# A minibinder against a RelE/ParE toxin

One arginine stands out in this site, the only positive charge in a largely helical patch of acidic and hydrophobic residues. It belongs to our target, a RelE/ParE family toxin from an *Aurantimonas* type II toxin-antitoxin system.

The target sequence: MPLDVRFDPHAERDLDAIGEFIAKDSPANAVRFLDRVEGFCQKLAEFPEKGRARPDIAPGIRSYSFELRVQVAYRVEDDHLVILRILYAGQRYEDTPD

Our starting binder, 73 residues long: QSIFEFLSKFQQAQQFAKEFLKARAKKEGMSEEEFNKLLDKLMDMVAEEFAKNPNMSKEEMEKAAKELVKKVN

Predicted complex (target, then binder):
């Protein structure tokens, strides 16, 4: 069964910021982008082992690329997939603001 | 309204629109290829409508979806 997806508050703020950035040009494109990212996170919960392990950040963290410009950083905790950060346009996990 | 509450409402609007298009497709004897083309156009129309009115109620979303399905061609 797929894991339940939970977004860390940092990941939620990431989505807000990316959505606002895109919405400057096209509010409709921002809505579609956010929907695709959320949908990808739900799909990722079906195959959480597919992401690249990131022990350079911390044990248990994995990342997966979506649409070339997006990286989803996540960890499996008990029966949840916890989305830790959404990284856009080459942003690195260690460079993200708190 | 959180971004996830917003997305949940958007996803409901998409589902309403898809269900109305399925009903139209059955009534018109629409091919799968034609259905998929109209579905793509319809999803764009829903995103544009929802971006204009992000605080629509469930009832308003369903009503808007019905109107958009009538327009898509």
């Amino acid at each position: 069964m797929p894991l339940d997806v939970r977004f860390d508050p940092h990941a939620e703020r990431d989505l807000d910021a990316i959505g606002e950035f895109i919405a400057k040009d096209s509010p409709a494109n921002a809505v579609r982008f956010l929907d695709r990212v959320e949908g990808f996170c739900q799909k990722l919960a079906e195959f959480p082992e597919k992401g690249r392990a990131r022990p350079d950040i911390a044990p248990g963290i994995r990342s997966y690329s979506f649409e070339l410009r997006v990286q989803v950083a996540y960890r499996v905790e008990d029966d949840h997939l916890v989305i830790l950060r959404i990284l856009y346009a080459g942003q690195r996990y260690e460079d993200t603001p708190d | 309204q959180s971004i996830f509450e917003f997305l949940s409402k958007f996803q409901q609007a998409q589902q309403f629109a898809k269900e109305f298009l399925k009903a139209r497709a059955k009534k018109e004897g629409m091919s799968e290829e034609e259905f998929n083309k109209l579905l793509d156009k319809l999803m764009d129309m829903v995103a544009e409508e929802f971006a204009k009115n992000p605080n629509m109620s469930k009832e308003e979303m369903e009503k808007a979806a019905k109107e958009l399905v009538k327009k898509v061609n």

Every structure and binding effect here was computed, not measured.

At the start, the binder's first helix laid I3, F4, F6, L7 and F10 across the target's F7, L15, V31 and L34, while its Q11 hydrogen-bonded to the target's D35 and E38. Its second helix covered the target's P27, A28 and that arginine, R32. Each candidate carried mutations in the binder and was compared with the baseline, the best design up to then.

## The hydrophobic face and its acidic edge

With F4E, F10L, E28K and A47M, the first candidate was predicted to bind far more loosely. No reliable pose emerged. The binder's F4 had rested against the target's F7, E12 and L15, an unwelcoming place for glutamate, though any of the mutations could have contributed.

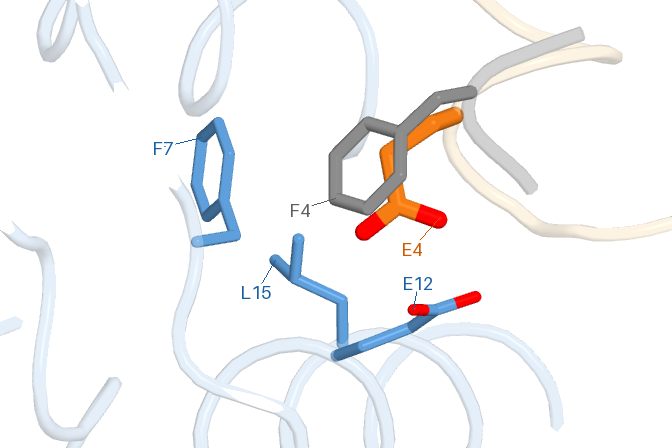
F4E overlaid on the earlier pose near target F7, E12 and L15, with the old side chain gray, the new one orange and target residues blue. These views use one predicted model apiece and draw its polar contacts as dashes; the description keeps to bonds found in a majority of the models.

After Q11E and E48D, the modelled interface was plausibly less stable. A hydrogen-bonding amide became a negative charge beside the target's D35 and E38, probably repelling them. The shorter aspartate at 48 also only grazed the target's A28.

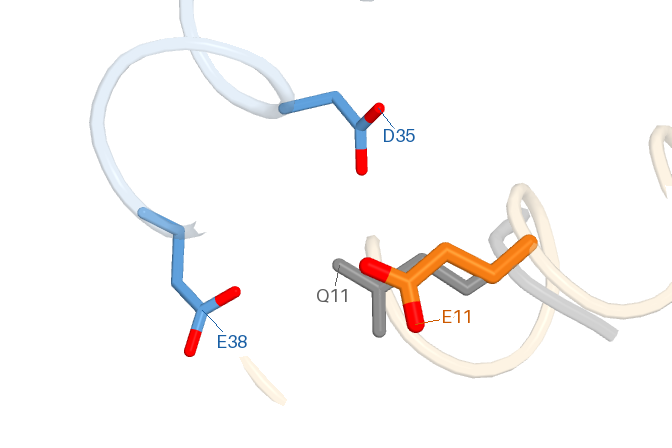
Q11E beside target D35 and E38.

A13L with V69A was predicted to favor binding, and this pair entered the baseline. Neither position, in the first and third helices respectively, held a steady target contact before or after. The binder's F50 newly packed against the target's V31, so the benefit may have been indirect.

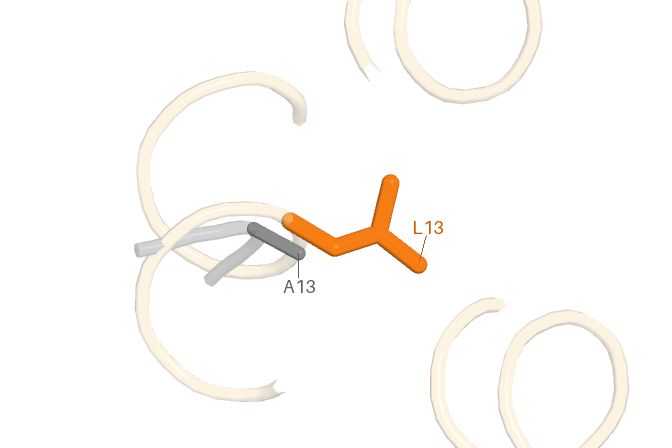
A13L, with no target residue near enough to draw.

Binding-wise, the candidate with F4I, F6H, Q14R and A47K was severely impaired in the prediction. It found no convincing pose. It gave up aromatic packing at 4, put a polar ring where the binder had covered the target's V31, and placed lysine where alanine had met the target's R32. Each was a possible cost.

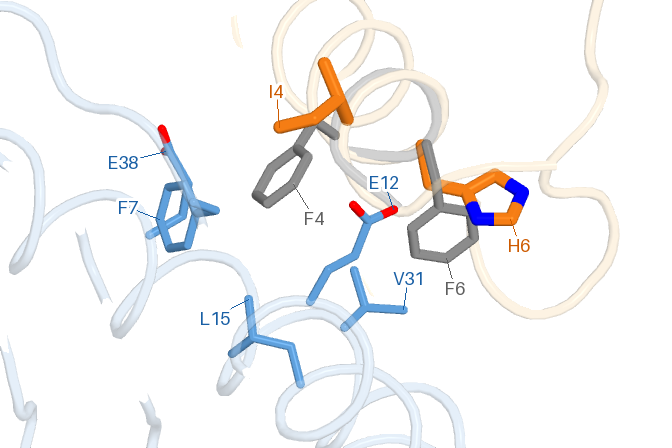
F4I and F6H overlaid on the earlier pose near target F7, L15 and V31.

Once I3Y, F10Y, Q11E and A51N were adopted, the binder was expected to hold far more loosely. Again, its placement was uncertain. Glutamate returned to the acidic edge, and more polar side chains replaced the binder's I3, F10 and A51, the last of which had fitted against the target's P27 and A28.

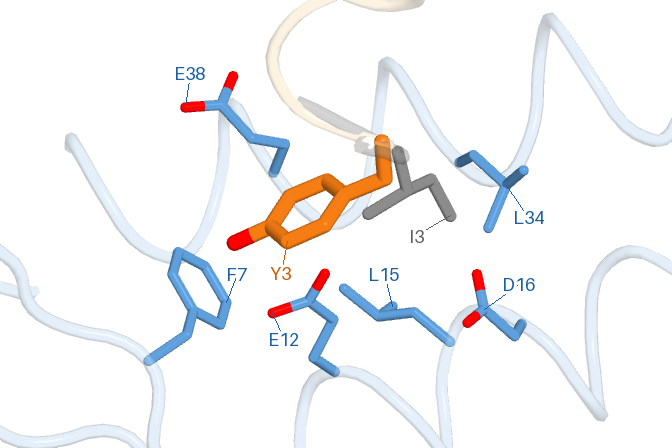
I3Y overlaid on the earlier pose near target L15, D16 and L34.

## Around the target's V31, R32 and D35

The computed interface after F10M, D44K, E48D and F50N was plausibly much less stable. No pose could be trusted. The binder lost rings that had covered the target's V31, and the aspartate that had formed a salt bridge with the target's R32 became a like charge.

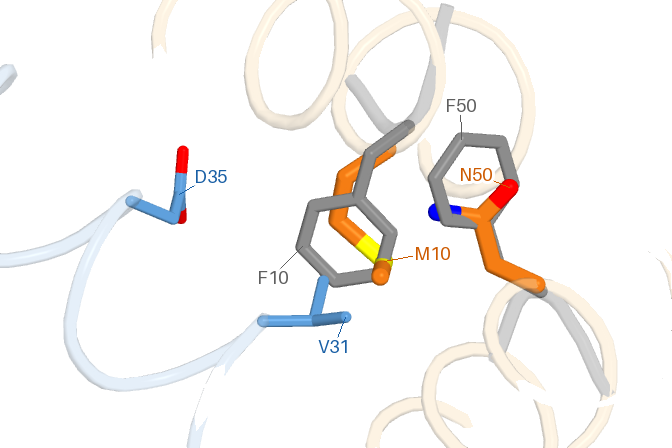
F10M and F50N overlaid on the earlier pose near target V31 and D35.

S2D, F10D, K22L and E33S together were strongly unfavorable for predicted binding. The binder moved to a different pose, where its D10 paired with the target's R54 and its L22 brushed the target's L68. Aspartate presumably suited neither the target's hydrophobic V31 nor its acidic D35, where the ring had been.

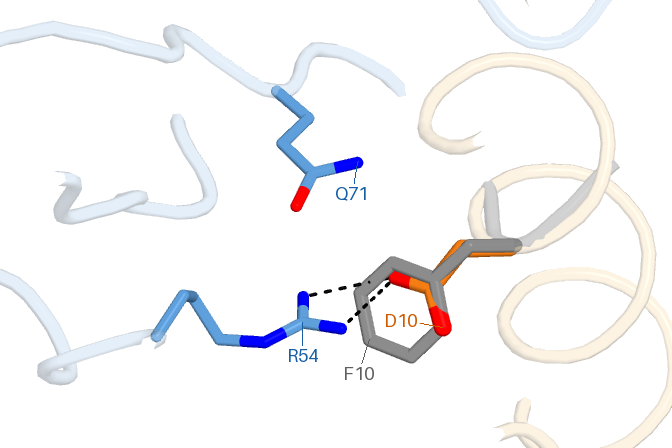
F10D near target R54 and Q71, with the old binder overlaid on the new pose.

Predicted binding improved with Q11R alone, and it joined the baseline. Glutamine had offered a hydrogen bond to the target's D35. Arginine formed salt bridges with both D35 and E38 and hydrogen-bonded to the backbone of D35. Its long, positive side chain apparently matched this acidic edge.

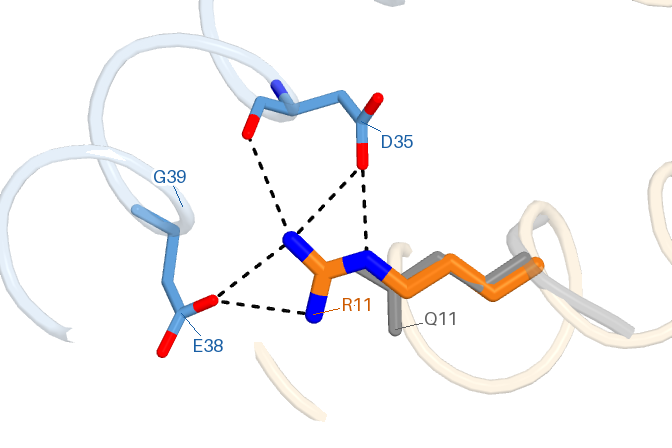
Q11R beside target D35, E38 and G39.

## Positions outside the contact surface

With K27R, the binder was predicted to hold about as before, so the baseline kept its lysine. This first-helix position stayed positive and had no lasting target contact either way.

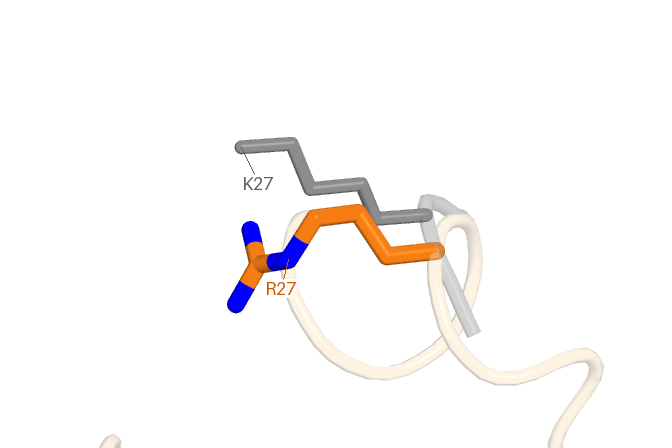
K27R, with no target residue within drawing range.

After K9N, E19D, D40P and M43K, the modelled interface was plausibly more stable, and all four were carried forward. None of these positions in the first two helices touched the target steadily, before or after. The contacts did not explain the gain.

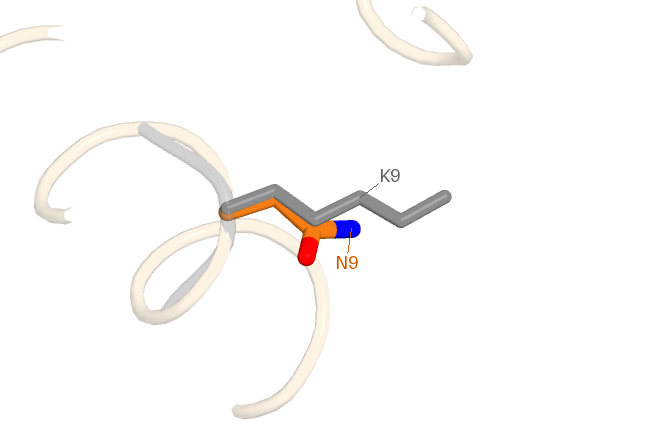
K9N, with no target residue close enough to show.

## Along the first helix and across to the second

I3T, F4H, L7F and F10Y were predicted to be very unfavorable for binding. The pose shifted. The binder's T3 left the target's L15 and L34, its H4 merely brushed the target's D16, and its larger residue at 7 moved toward the target's L15 and V31. The binder's Y10 gained a hydrogen bond to the target's D35, but its R11 lost the bond to that residue's backbone.

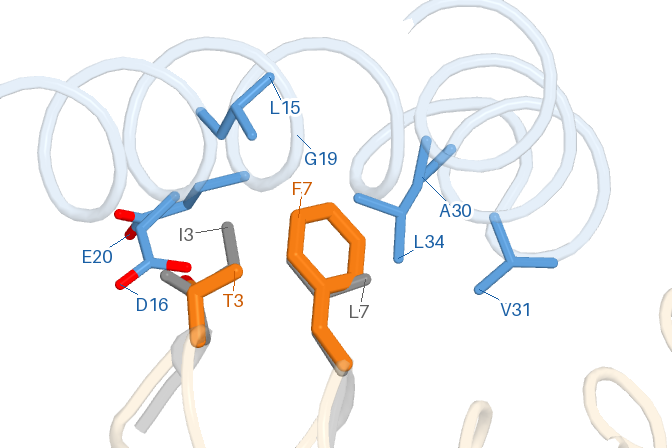
L7F and I3T near target L15, D16, V31 and L34, with the old binder overlaid on the new pose.

Binding-wise, the R11I candidate was drastically impaired in the model. This mutation alone left no dependable pose. Isoleucine could supply neither the salt bridges to the target's D35 and E38 nor the backbone hydrogen bond, which suggested that those interactions anchored the helix.

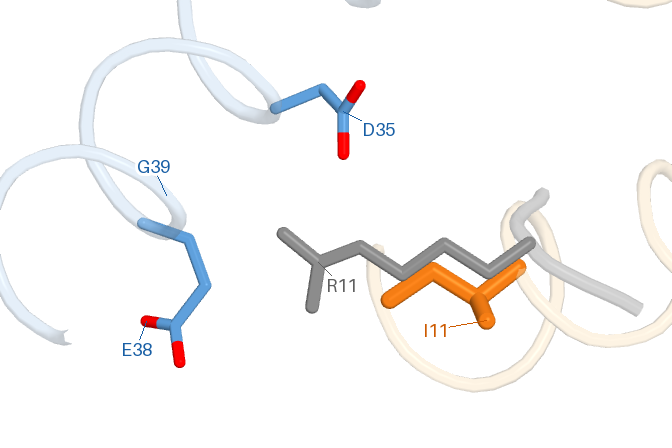
R11I beside target D35, E38 and G39.

Carrying I3Y, F10Y, A47F and E48H, the binder was expected to bind much more loosely. In a shifted pose, its Y3 reached the target's A30 and F33, its Y10 hydrogen-bonded to the target's D35, and its F47 spread over the target's V31, R32 and D35. But the baseline's salt bridge from E48 to the target's R32 vanished, and the binder's F4 and F6 lost packing. Larger side chains seemed to gain contacts by displacing established ones.

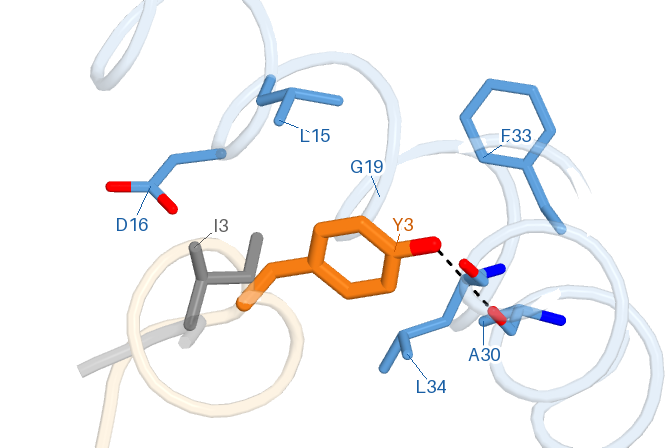
I3Y among target L15, A30, F33 and L34.

The predicted interface after L7F, F10L, D44N and E48R was plausibly less stable. The binder's N44 scarcely reached the target's R32, and its R48 put a positive charge nearby, so both salt bridges were gone. Leucine kept the contacts at 10. The new ring at 7 reached the target's F7 and L15, while the binder's F4 lost the target's E12 and L15, perhaps through crowding.

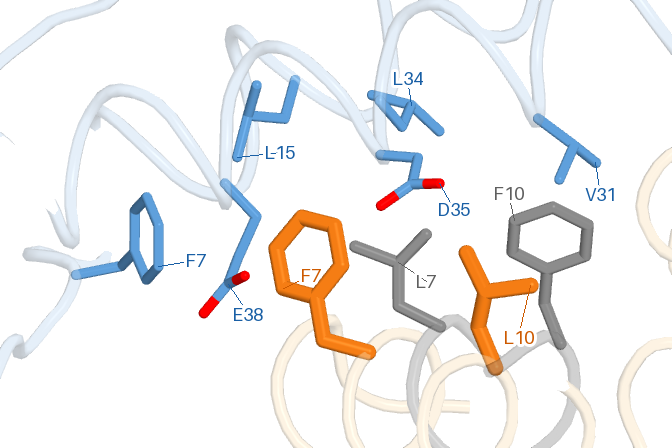
L7F and F10L near target F7, L15, V31 and L34.

## The patch around the target's F7 and L15

I3L with R11F was highly unfavorable for computed binding. The binder had no credible pose. Leucine reshaped the side chain facing the target's L15 and L34, but losing arginine was the likelier problem, given what R11I had done alone.

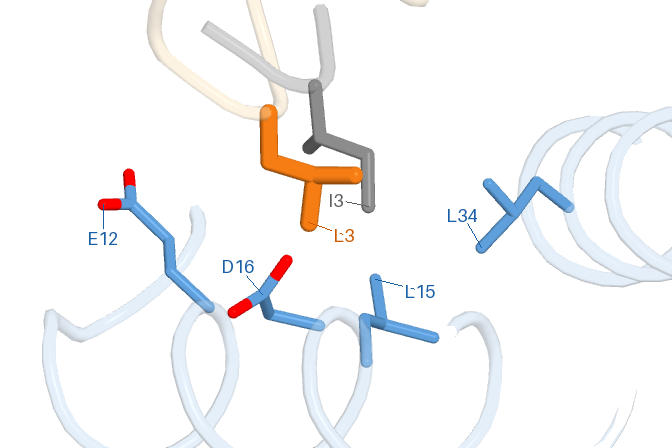
I3L near target L15, D16 and L34.

Predicted binding was badly impaired in the candidate with F4Y and E32Q. The binder's Y4 hydrogen-bonded to the backbone of the target's V5 and lost the old packing against F7, E12, L15 and E38. Position 32 of the binder had no steady contact either way, so the added hydroxyl was the more likely cause.

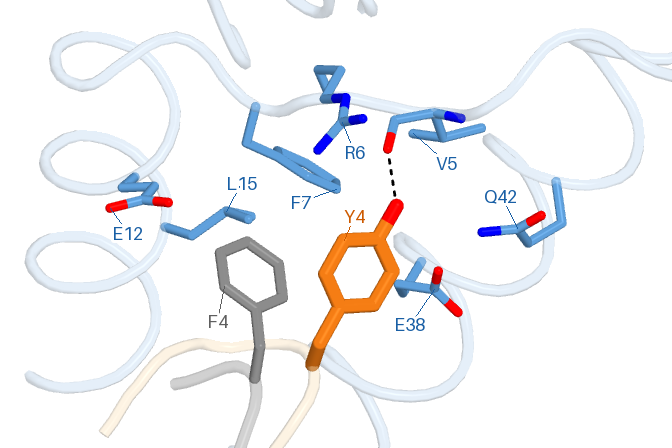
F4Y near target V5, F7, E12 and L15.

Once I3V, F4Q, F6I and F10L were in place, the binder was predicted to hold more loosely. Its V3 no longer reached the target's L34, its Q4 kept only the target's F7, and its I6 left the target's V31. Thinner hydrophobic coverage apparently outweighed new polar bonds from the binder's Q14 and K43 to the target's D35.

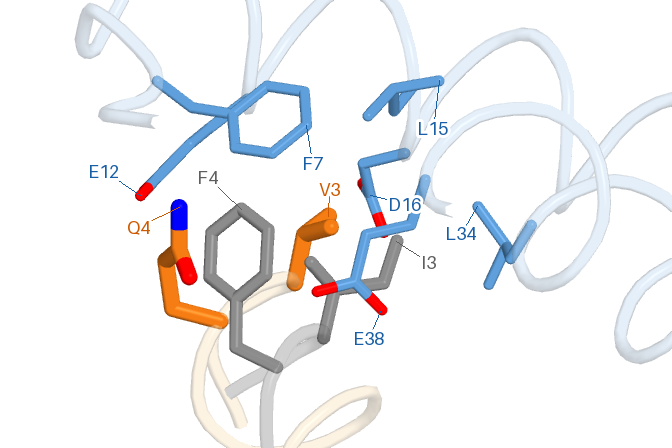
I3V and F4Q near target F7, L15 and L34.

After I3Y and F10L, the computed interface was plausibly less stable. Tyrosine hydrogen-bonded to the target's backbone at L34 and E38, and leucine retained the contacts at 10. Yet the binder's F4 lost the target's L15 and E38, and its L7 lost the target's L34. The bulkier residue at 3 may have pushed its neighbors aside.

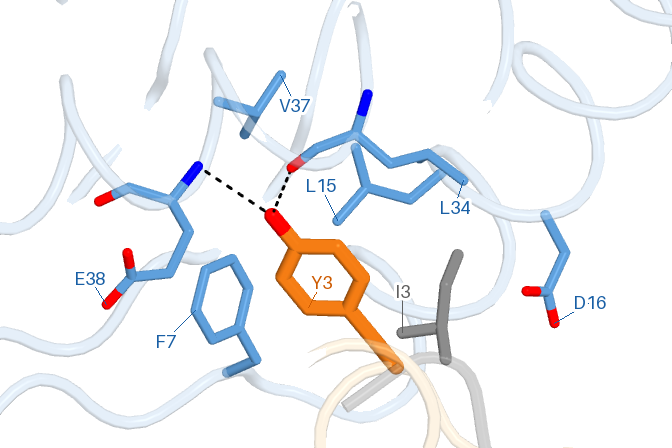
I3Y near target F7, L15, L34 and E38.

F4Y with R11F was predicted to be deeply unfavorable for binding. No pose was well supported. The candidate put a hydroxyl into the hydrophobic patch and removed the positive charge facing the target's D35 and E38, and either could have mattered.

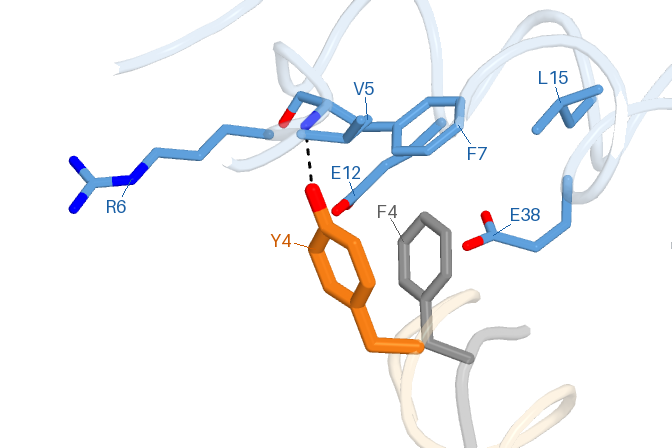
F4Y near target F7, E12, L15 and E38.

## What this surface asks of a binder

The best design carried K9N, Q11R, A13L, E19D, D40P, M43K and V69A. It was predicted to bind far better than the start, with a confidently modelled interface.

Its sequence: QSIFEFLSNFRQLQQFAKDFLKARAKKEGMSEEEFNKLLPKLKDMVAEEFAKNPNMSKEEMEKAAKELAKKVN

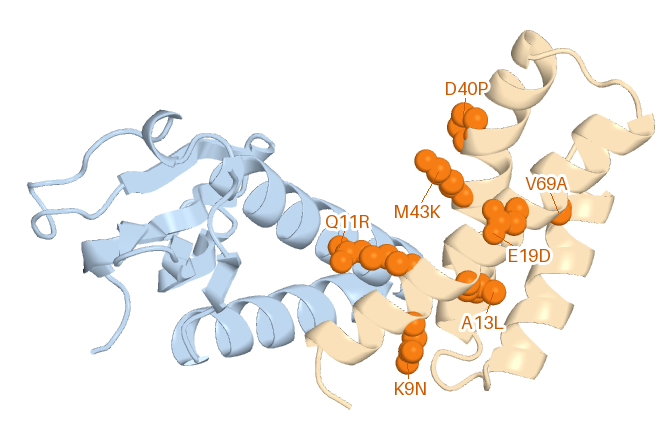
The final complex, with the target pale blue, the binder pale orange and side chains that differ from the start as orange spheres.

The predictions favored arginine at binder position 11, facing the target's D35 and E38, the clearest lesson because it was tested alone. They also favored keeping the binder's I3, F4, F6, L7 and F10 as a hydrophobic face over the target's F7, L15, V31 and L34. On the second helix, they favored acidic D44 and E48 around the target's R32, small A47 and A51 against the target's R32, P27 and A28, and F50 against its V31. These latter preferences were less certain, since they came from combined mutations.

The predictions argued against acidic or hydrophobic residues at binder position 11, positive charges facing the target's R32, and polar or smaller replacements on the hydrophobic face. They also discouraged tyrosine at 3 or 4, whose new hydrogen bonds came with a loss of existing packing.